Fitting a nanobody to an acyl carrier protein

The site on this acyl carrier protein from Streptosporangiaceae posed a mixed chemical problem. Oily side chains, including a pair of phenylalanines, lay beside small hydroxyl groups, a glutamate and exposed loop backbone. A binder had to cover the greasy surface without leaving the polar groups buried and unpaired. All structures and binding effects described here came from computation rather than measurement.

Target sequence: MTELEELIGDVISAVGGLSPPVDAVFFESGVTSVMLPALHEKIRRRTGRDFPLTAFFAHPTIRSLAAYLDGPLAAPEPLNDRPQGLAAARRNLRAQLMQRKG

Starting nanobody: QVQLQESGGGLVQAGGSLRLSCAASGRIGIINFMAWFRQTPGKEREFVAAIIFDLDLILYADSVKGRLTISRGNAKNTVSLQMNVLKPDDTAVYYCAAQVELDSKNKFYWGQGTQVTVSS

Folding the sequences together gives this model.
Amino acid sequence: MTELEELIGDVISAVGGLSPPVDAVFFESGVTSVMLPALHEKIRRRTGRDFPLTAFFAHPTIRSLAAYLDGPLAAPEPLNDRPQGLAAARRNLRAQLMQRKG
Amino acid sequence: QVQLQESGGGLVQAGGSLRLSCAASGRIGIINFMAWFRQTPGKEREFVAAIIFDLDLILYADSVKGRLTISRGNAKNTVSLQMNVLKPDDTAVYYCAAQVELDSKNKFYWGQGTQVTVSS
Repeated sequence: MTELEELIGDVISAVGGLSPPVDAVFFESGVTSVMLPALHEKIRRRTGRDFPLTAFFAHPTIRSLAAYLDGPLAAPEPLNDRPQGLAAARRNLRAQLMQRKG
Repeated sequence: QVQLQESGGGLVQAGGSLRLSCAASGRIGIINFMAWFRQTPGKEREFVAAIIFDLDLILYADSVKGRLTISRGNAKNTVSLQMNVLKPDDTAVYYCAAQVELDSKNKFYWGQGTQVTVSS
């Protein structure tokens, strides 16, 4: 388990008292949609990395979300490109925020 | 307890349209969100779109924005995915998913999937 995977897991535990396996879909492990704003805020604060709310659905496991936050070409596999992912994640967040909510 | 039934899949030419539906039945309670995912062989399920009822939000994957539209269906506990300007890359099994709250517990369900095939 990487540092980002551990951090995401710790945030999920603090917000919801849950300990999902790193490959389990969040929503199968009891993470609810109402928790997502709090998870989003705490992960952003703890990592200094911006990402859109859609990331919880697009990368719906601890492993895949960590990989996304770590690299602009986030793969479904574990984690290699840590610093480079921050810039891409911030660009994606800005694009999401500039689009209207449906 | 809860079943999700997808419908509307099939074979369509590139540039064509399909409308998928997903109906939730059984002991539903409150639906927190409904969503569409898709999967091609050998790849992980990919998020497509979600309606998050308790946050009043609709979310789309970047790859489908402007072409695919999620909405409430005509029947209760139903969502639709209108799919326009379809590309061969949209070929996949499309899965409905829902998280529901019943008796203060949250449960997550997948549908069985419906095949969408887009030919050139």

Residues are numbered sequentially along each chain, not by an antibody scheme. At the start, the binder's Phe33, Phe47, Ala50, Ile52 and Leu59 surrounded target Phe57, while its Gln99 hydrogen-bonded to the backbone of target Phe27 and Val31. Every edit was made in the binder, on the best design so far.

The first variant combined Ile52Leu, Ile58Pro and Phe108Tyr. Ile52 in CDR2 had rested on target Phe57, Ile58 had no steady contact, and Phe108 in CDR3 had lain against target Phe27 and Glu28. The modelled interface improved, and all three edits were carried forward. Leu52 added target Ser33 to its contacts, Tyr108 added target Val25, and Pro58 stayed clear. The backbone of binder Asn32 also gained a hydrogen bond to target Ser33. Slightly longer reach probably helped, though no single edit could be credited.

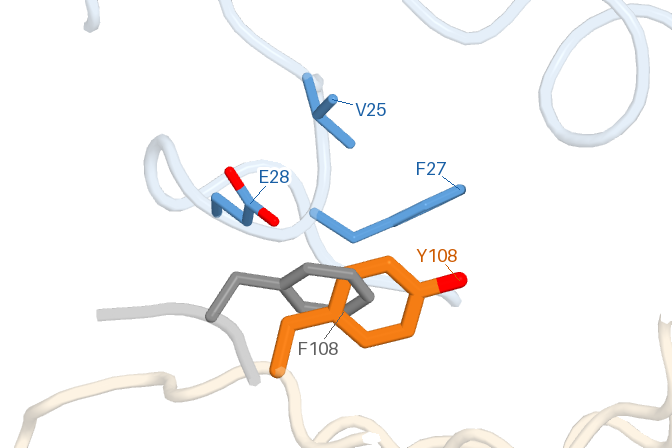
Phe108Tyr beside target Val25, Phe27 and Glu28, with the old side chain gray, the new one orange and target residues blue. These views use one predicted model apiece and draw its polar contacts as dashes; a bond that most other predictions lack is treated as absent in the text.

Next came Leu55Glu, Asp56Tyr and Leu59Tyr, all in CDR2. Leu55 had touched target Pro37, Asp56 had no steady partner, and Leu59 had packed against target Leu53 and Phe57. The modelled interface deteriorated sharply. The binder shifted, Glu55 only grazed target Val34, and Tyr56 found no partner. Tyr59 met target Leu53, Thr54 and Leu86, but both it and Leu52 were off target Phe57. Uncovering that ring was a likely cost.

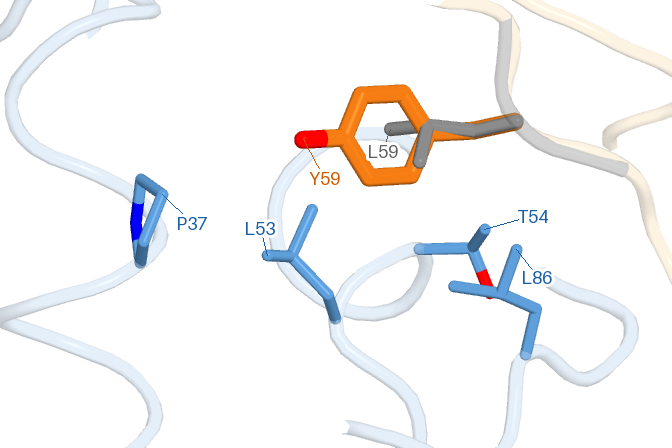
Leu59Tyr with target Pro37, Leu53, Thr54 and Leu86, the old binder overlaid on the new pose.

Phe33Glu and Gln99Asp replaced the CDR1 ring that touched target Phe27, Ser33 and Phe57, and the CDR3 amide that bonded to the target backbone. A large deterioration of the modelled interface followed, with no reliable binding pose. Carboxylates are costly to bury against aromatic rings, and aspartate cannot donate hydrogen bonds as glutamine does, so either edit could have hurt.

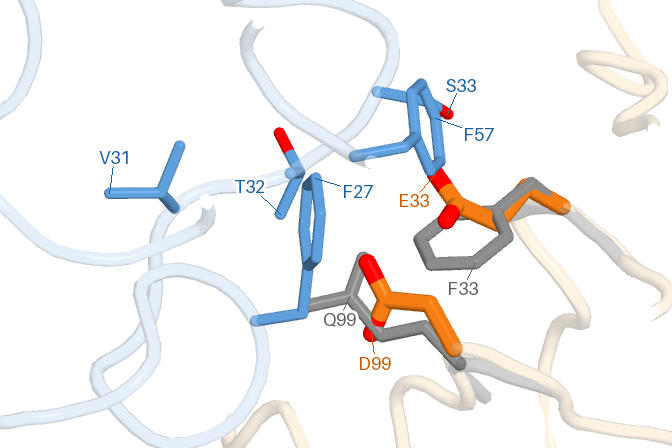
Phe33Glu and Gln99Asp on the earlier pose, near target Phe27, Val31 and Phe57.

Another variant carried Asn32Arg, Phe33Leu and Leu59Phe. Asn32 had bonded to target Ser33 through its backbone, while Phe33 and Leu59 shared target Phe57. The modelled interface deteriorated severely, and the binder could not be placed with confidence. Exchanging ring and leucine preserved the oily composition, suggesting that shape mattered, although the arginine might also have interfered.

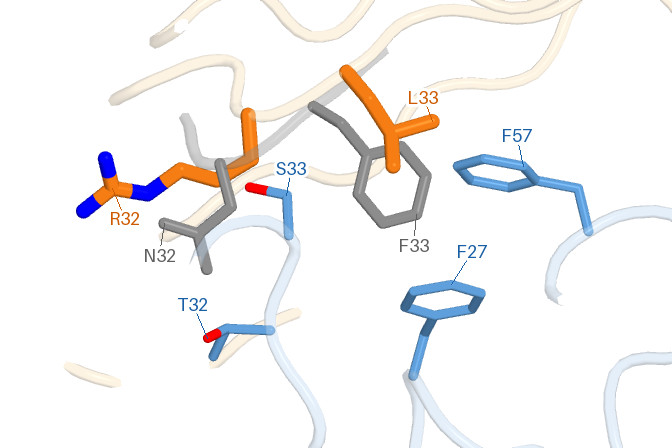
Phe33Leu and Asn32Arg near target Phe27, Ser33 and Phe57.

Phe33Trp and Leu52Gln changed two residues that both touched target Ser33 and Phe57. The modelled interface deteriorated greatly, leaving no dependable pose. Tryptophan may have crowded the space, and glutamine would have brought a polar amide to an oily contact.

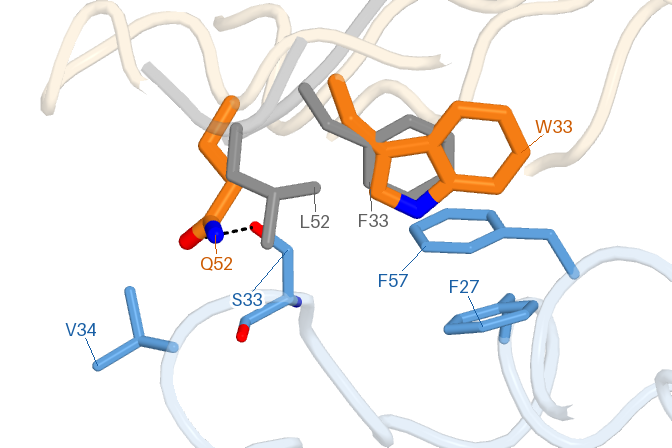
Phe33Trp and Leu52Gln near target Phe27, Ser33 and Phe57.

Asn32Thr was then paired with Phe33Leu, altering the backbone partner of target Ser33 and the ring spanning target Phe27, Ser33 and Phe57. The modelled interface deteriorated. Thr32 kept the hydrogen bond, which needed no particular side chain. Leu33 reached both target phenylalanines but missed the serine, and probably fitted them less closely than a flat ring.

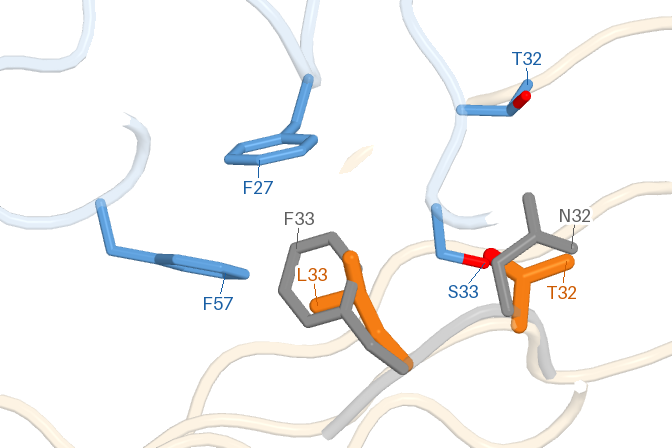
Phe33Leu and Asn32Thr beside target Phe27, Ser33 and Phe57.

Gly29Asp in CDR1 and Glu101Lys in CDR3 changed residues that had no steady contact with the target. The modelled interface improved, and this variant became the best design so far. Neither new residue made a steady contact either, so the contacts did not explain the gain. Altered charge or loop shape remained possibilities.

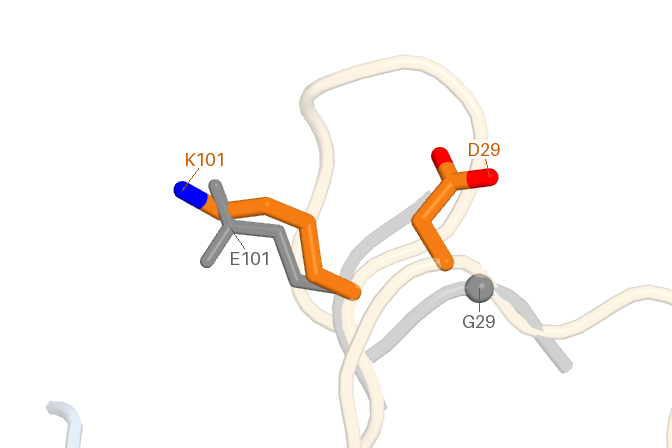
Gly29Asp and Glu101Lys, the old binder overlaid on the new pose, with no target residue close enough to draw.

Gln99Asp, Asn106Ser and Tyr108Glu were all in CDR3. Gln99 had bonded to the target backbone, Asn106 had touched target Thr32, and Tyr108 had covered target Val25, Phe27 and Glu28. The modelled interface deteriorated heavily, and no trustworthy pose emerged. Besides removing a hydrogen-bond donor and a ring, the edits added negative charge that target Glu28 might have repelled.

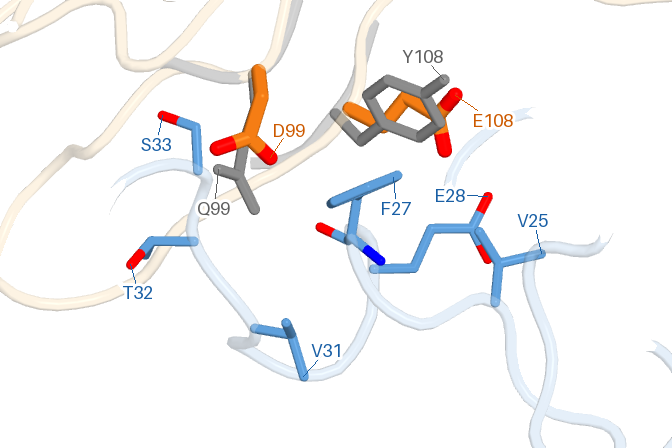
Gln99Asp and Tyr108Glu on the earlier pose, near target Val25, Phe27, Glu28 and Val31.

Phe33Leu, Leu52Tyr and Leu55Ile reshaped two residues lying on target Phe57 and one on target Pro37. The result was a steep deterioration in the modelled interface, without a settled pose. A ring at binder position 52 apparently could not replace the one at 33, though isoleucine's branching might also have mattered.

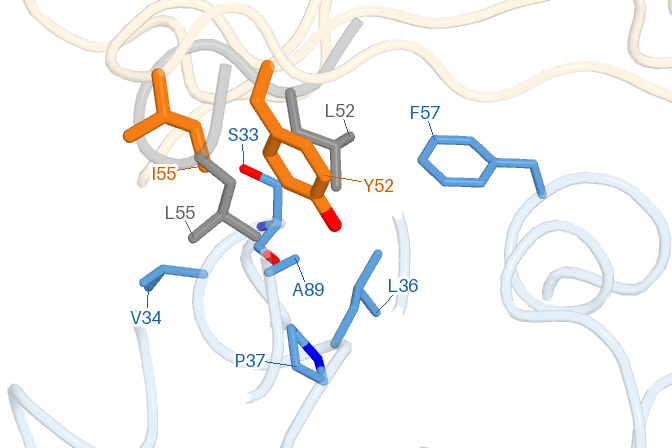
Leu52Tyr and Leu55Ile on the earlier pose, near target Ser33, Pro37 and Phe57.

The following variant held Asn32Thr, Gln99Tyr and Tyr108Leu. Asn32 had bonded to target Ser33, Gln99 to the backbone of target Phe27 and Val31, and Tyr108 had packed over target Val25, Phe27 and Glu28. The modelled interface deteriorated markedly. Tyr99 kept the backbone bonds but lost contact with target Thr32, Leu108 merely brushed target Phe27 and Glu28, and Thr32 of the binder hardly reached target Ser33. Binder Phe33 also left that serine, while Leu59 gained target Thr54. The surviving bonds seemed unable to offset the looser packing.

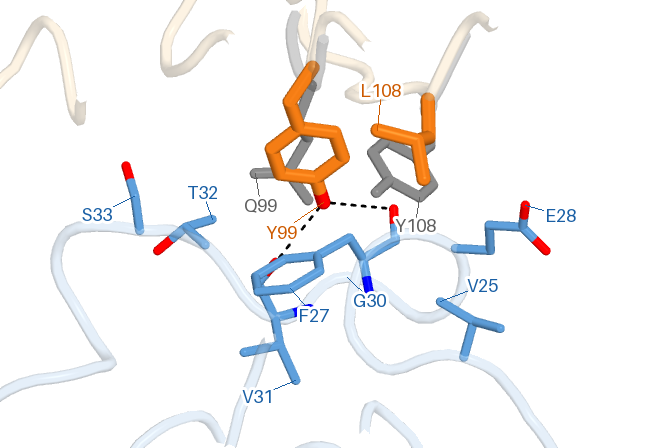
Gln99Tyr and Tyr108Leu near target Val25, Phe27, Glu28 and Val31.

Phe33Arg, Leu52Tyr and Leu57Ala altered two neighbours of target Phe57 and a CDR2 leucine that only skimmed target Leu53. The modelled interface deteriorated drastically, with no credible placement of the binder. A charge between the target's phenylalanines, with extra bulk alongside, was a plausible cause.

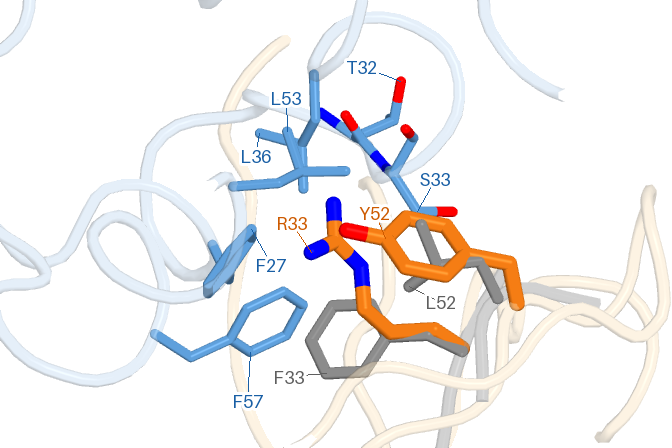
Phe33Arg and Leu52Tyr on the earlier pose, near target Phe27, Ser33 and Phe57.

Leu52Gln, Leu57Phe and Gln99Leu came together. Leu52 had touched target Ser33 and Phe57, Leu57 had grazed target Leu53, and Gln99 had bonded to the target backbone. Here the modelled interface deteriorated greatly and the pose became uncertain. The edits put a polar group at an oily contact and an oily group at a polar one, probably spoiling both.

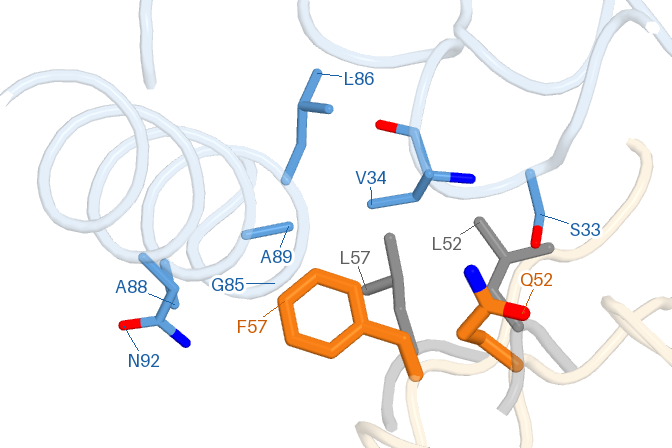
Leu57Phe and Leu52Gln on the earlier pose, near target Ser33, Leu86 and Ala89.

Asn32His, Phe33Tyr and Leu57Ile changed the backbone partner of target Ser33, the ring between target Phe27 and Phe57, and the marginal contact with target Leu53. Modest as these edits were, the modelled interface deteriorated sharply, and no pose was convincing. There may have been no room for tyrosine's hydroxyl, but its effect was not isolated.

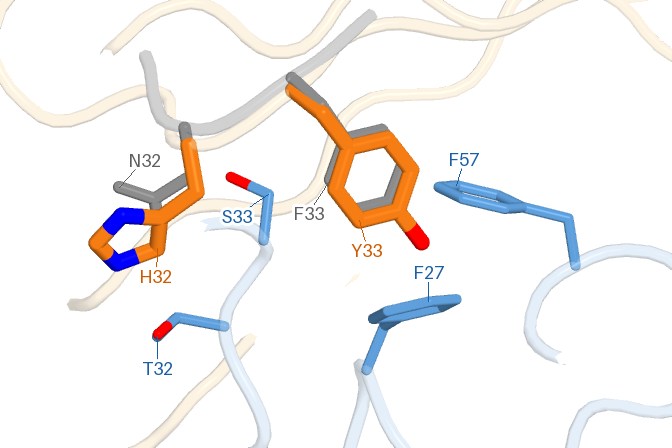
Phe33Tyr and Asn32His on the earlier pose, near target Phe27, Ser33 and Phe57.

Leu57Pro and Leu59Ile replaced one leucine at the fringe of target Leu53 and another packed on target Leu53 and Phe57. The modelled interface suffered a major deterioration, with no reliable pose. A proline next to the inherited Pro58 could have distorted CDR2, and isoleucine might have fitted differently.

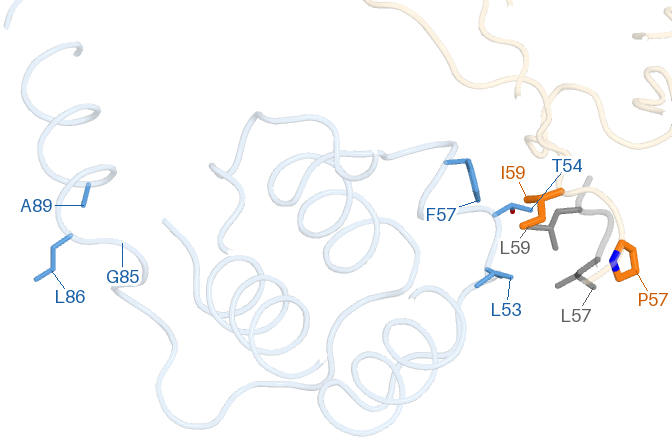
Leu59Ile and Leu57Pro near target Leu53, Thr54 and Phe57.

Ala50Gly, Leu55Val and Leu59Glu also fell in CDR2, where Ala50 and Leu59 had touched target Phe57 and Leu55 had touched target Pro37. The modelled interface deteriorated severely, and the binder's position was left unresolved. Trimming two side chains and charging another probably stripped away too much nonpolar cover.

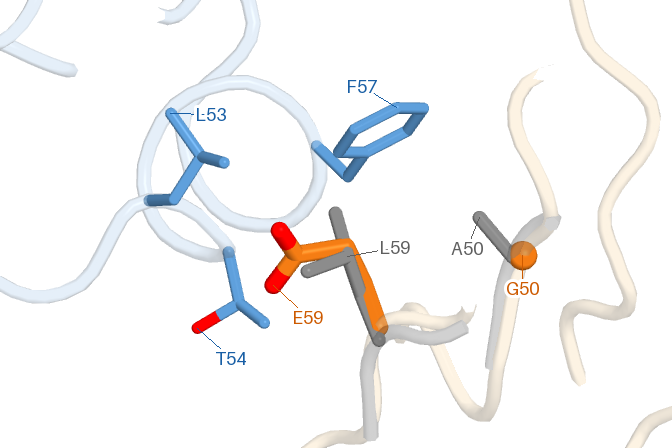
Leu59Glu and Ala50Gly on the earlier pose, near target Leu53, Thr54 and Phe57.

Phe33Leu was combined with Leu52Ile and Tyr108Phe, both returns to starting residues. Phe33 and Leu52 had shared target Ser33 and Phe57, and Tyr108 had spanned target Val25, Phe27 and Glu28. The modelled interface deteriorated by a wide margin. Leu33 and Ile52 kept the same partners, but the pose shifted, Phe108 missed target Val25, and Leu55 left target Pro37. Leu59 gained target Thr54 and Trp110 bonded to target Glu28, which apparently did not compensate for a poorer fit.

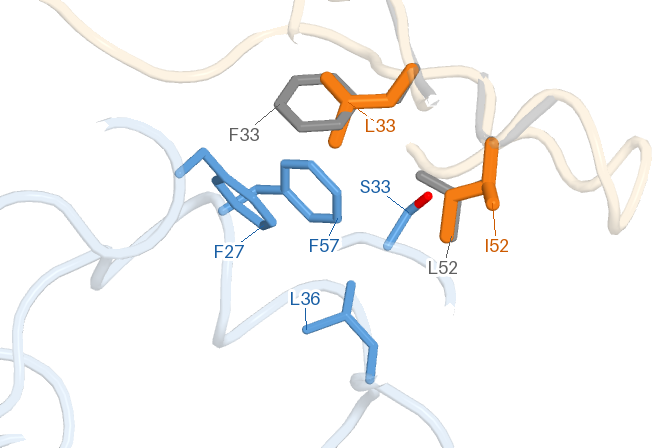
Phe33Leu and Leu52Ile with target Phe27, Ser33 and Phe57, the old binder overlaid on the new pose.

Phe33Ile and Leu55Phe changed the ring on target Phe27, Ser33 and Phe57 and the leucine on target Pro37. The modelled interface deteriorated. Ile33 retained those partners, Phe55 added target Val34, and Leu52 gained target Leu36, while Tyr108 lost target Val25. Extra contact at the edge probably could not make up for losing the central ring.

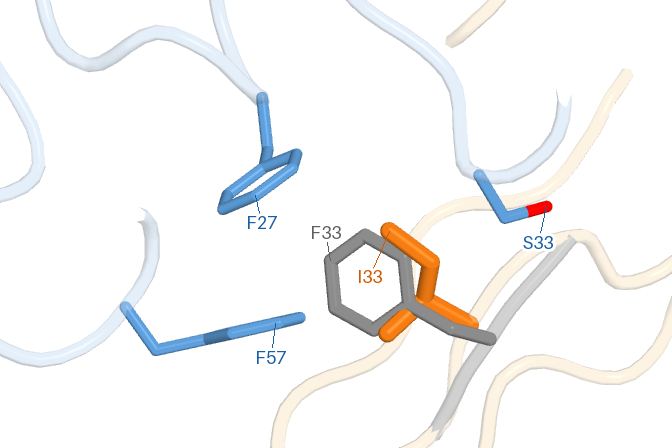
Phe33Ile with target Phe27, Ser33 and Phe57, the old binder overlaid on the new pose.

The best design overall carried Gly29Asp, Ile52Leu, Ile58Pro, Glu101Lys and Phe108Tyr. Its modelled interface was confidently predicted and greatly improved over the start.

Final nanobody: QVQLQESGGGLVQAGGSLRLSCAASGRIDIINFMAWFRQTPGKEREFVAAILFDLDLPLYADSVKGRLTISRGNAKNTVSLQMNVLKPDDTAVYYCAAQVKLDSKNKYYWGQGTQVTVSS

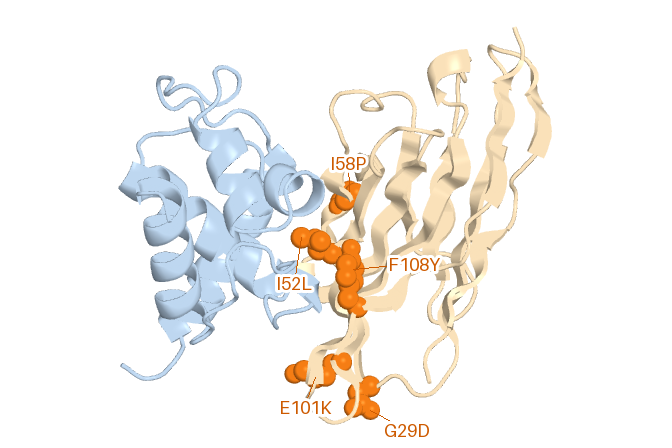
The final complex, with the target pale blue, the binder pale orange and the changed side chains as orange spheres.

The predictions favored a close nonpolar fit around target Phe27 and Phe57. Binder Phe33 bridged the two, and every variant replacing it fared worse, though always alongside other edits. Phe47, Ala50, Leu52 and Leu59 completed the cover over target Phe57, and Leu55 capped target Pro37. On the polar side, the predictions favored glutamine at binder position 99 for the target backbone, a backbone bond from position 32 to target Ser33, and tyrosine at 108 across target Val25, Phe27 and Glu28. They argued against charged or polar groups in the oily patch, acids at binder positions 99 and 108, and assuming that one hydrophobic side chain could stand in for another.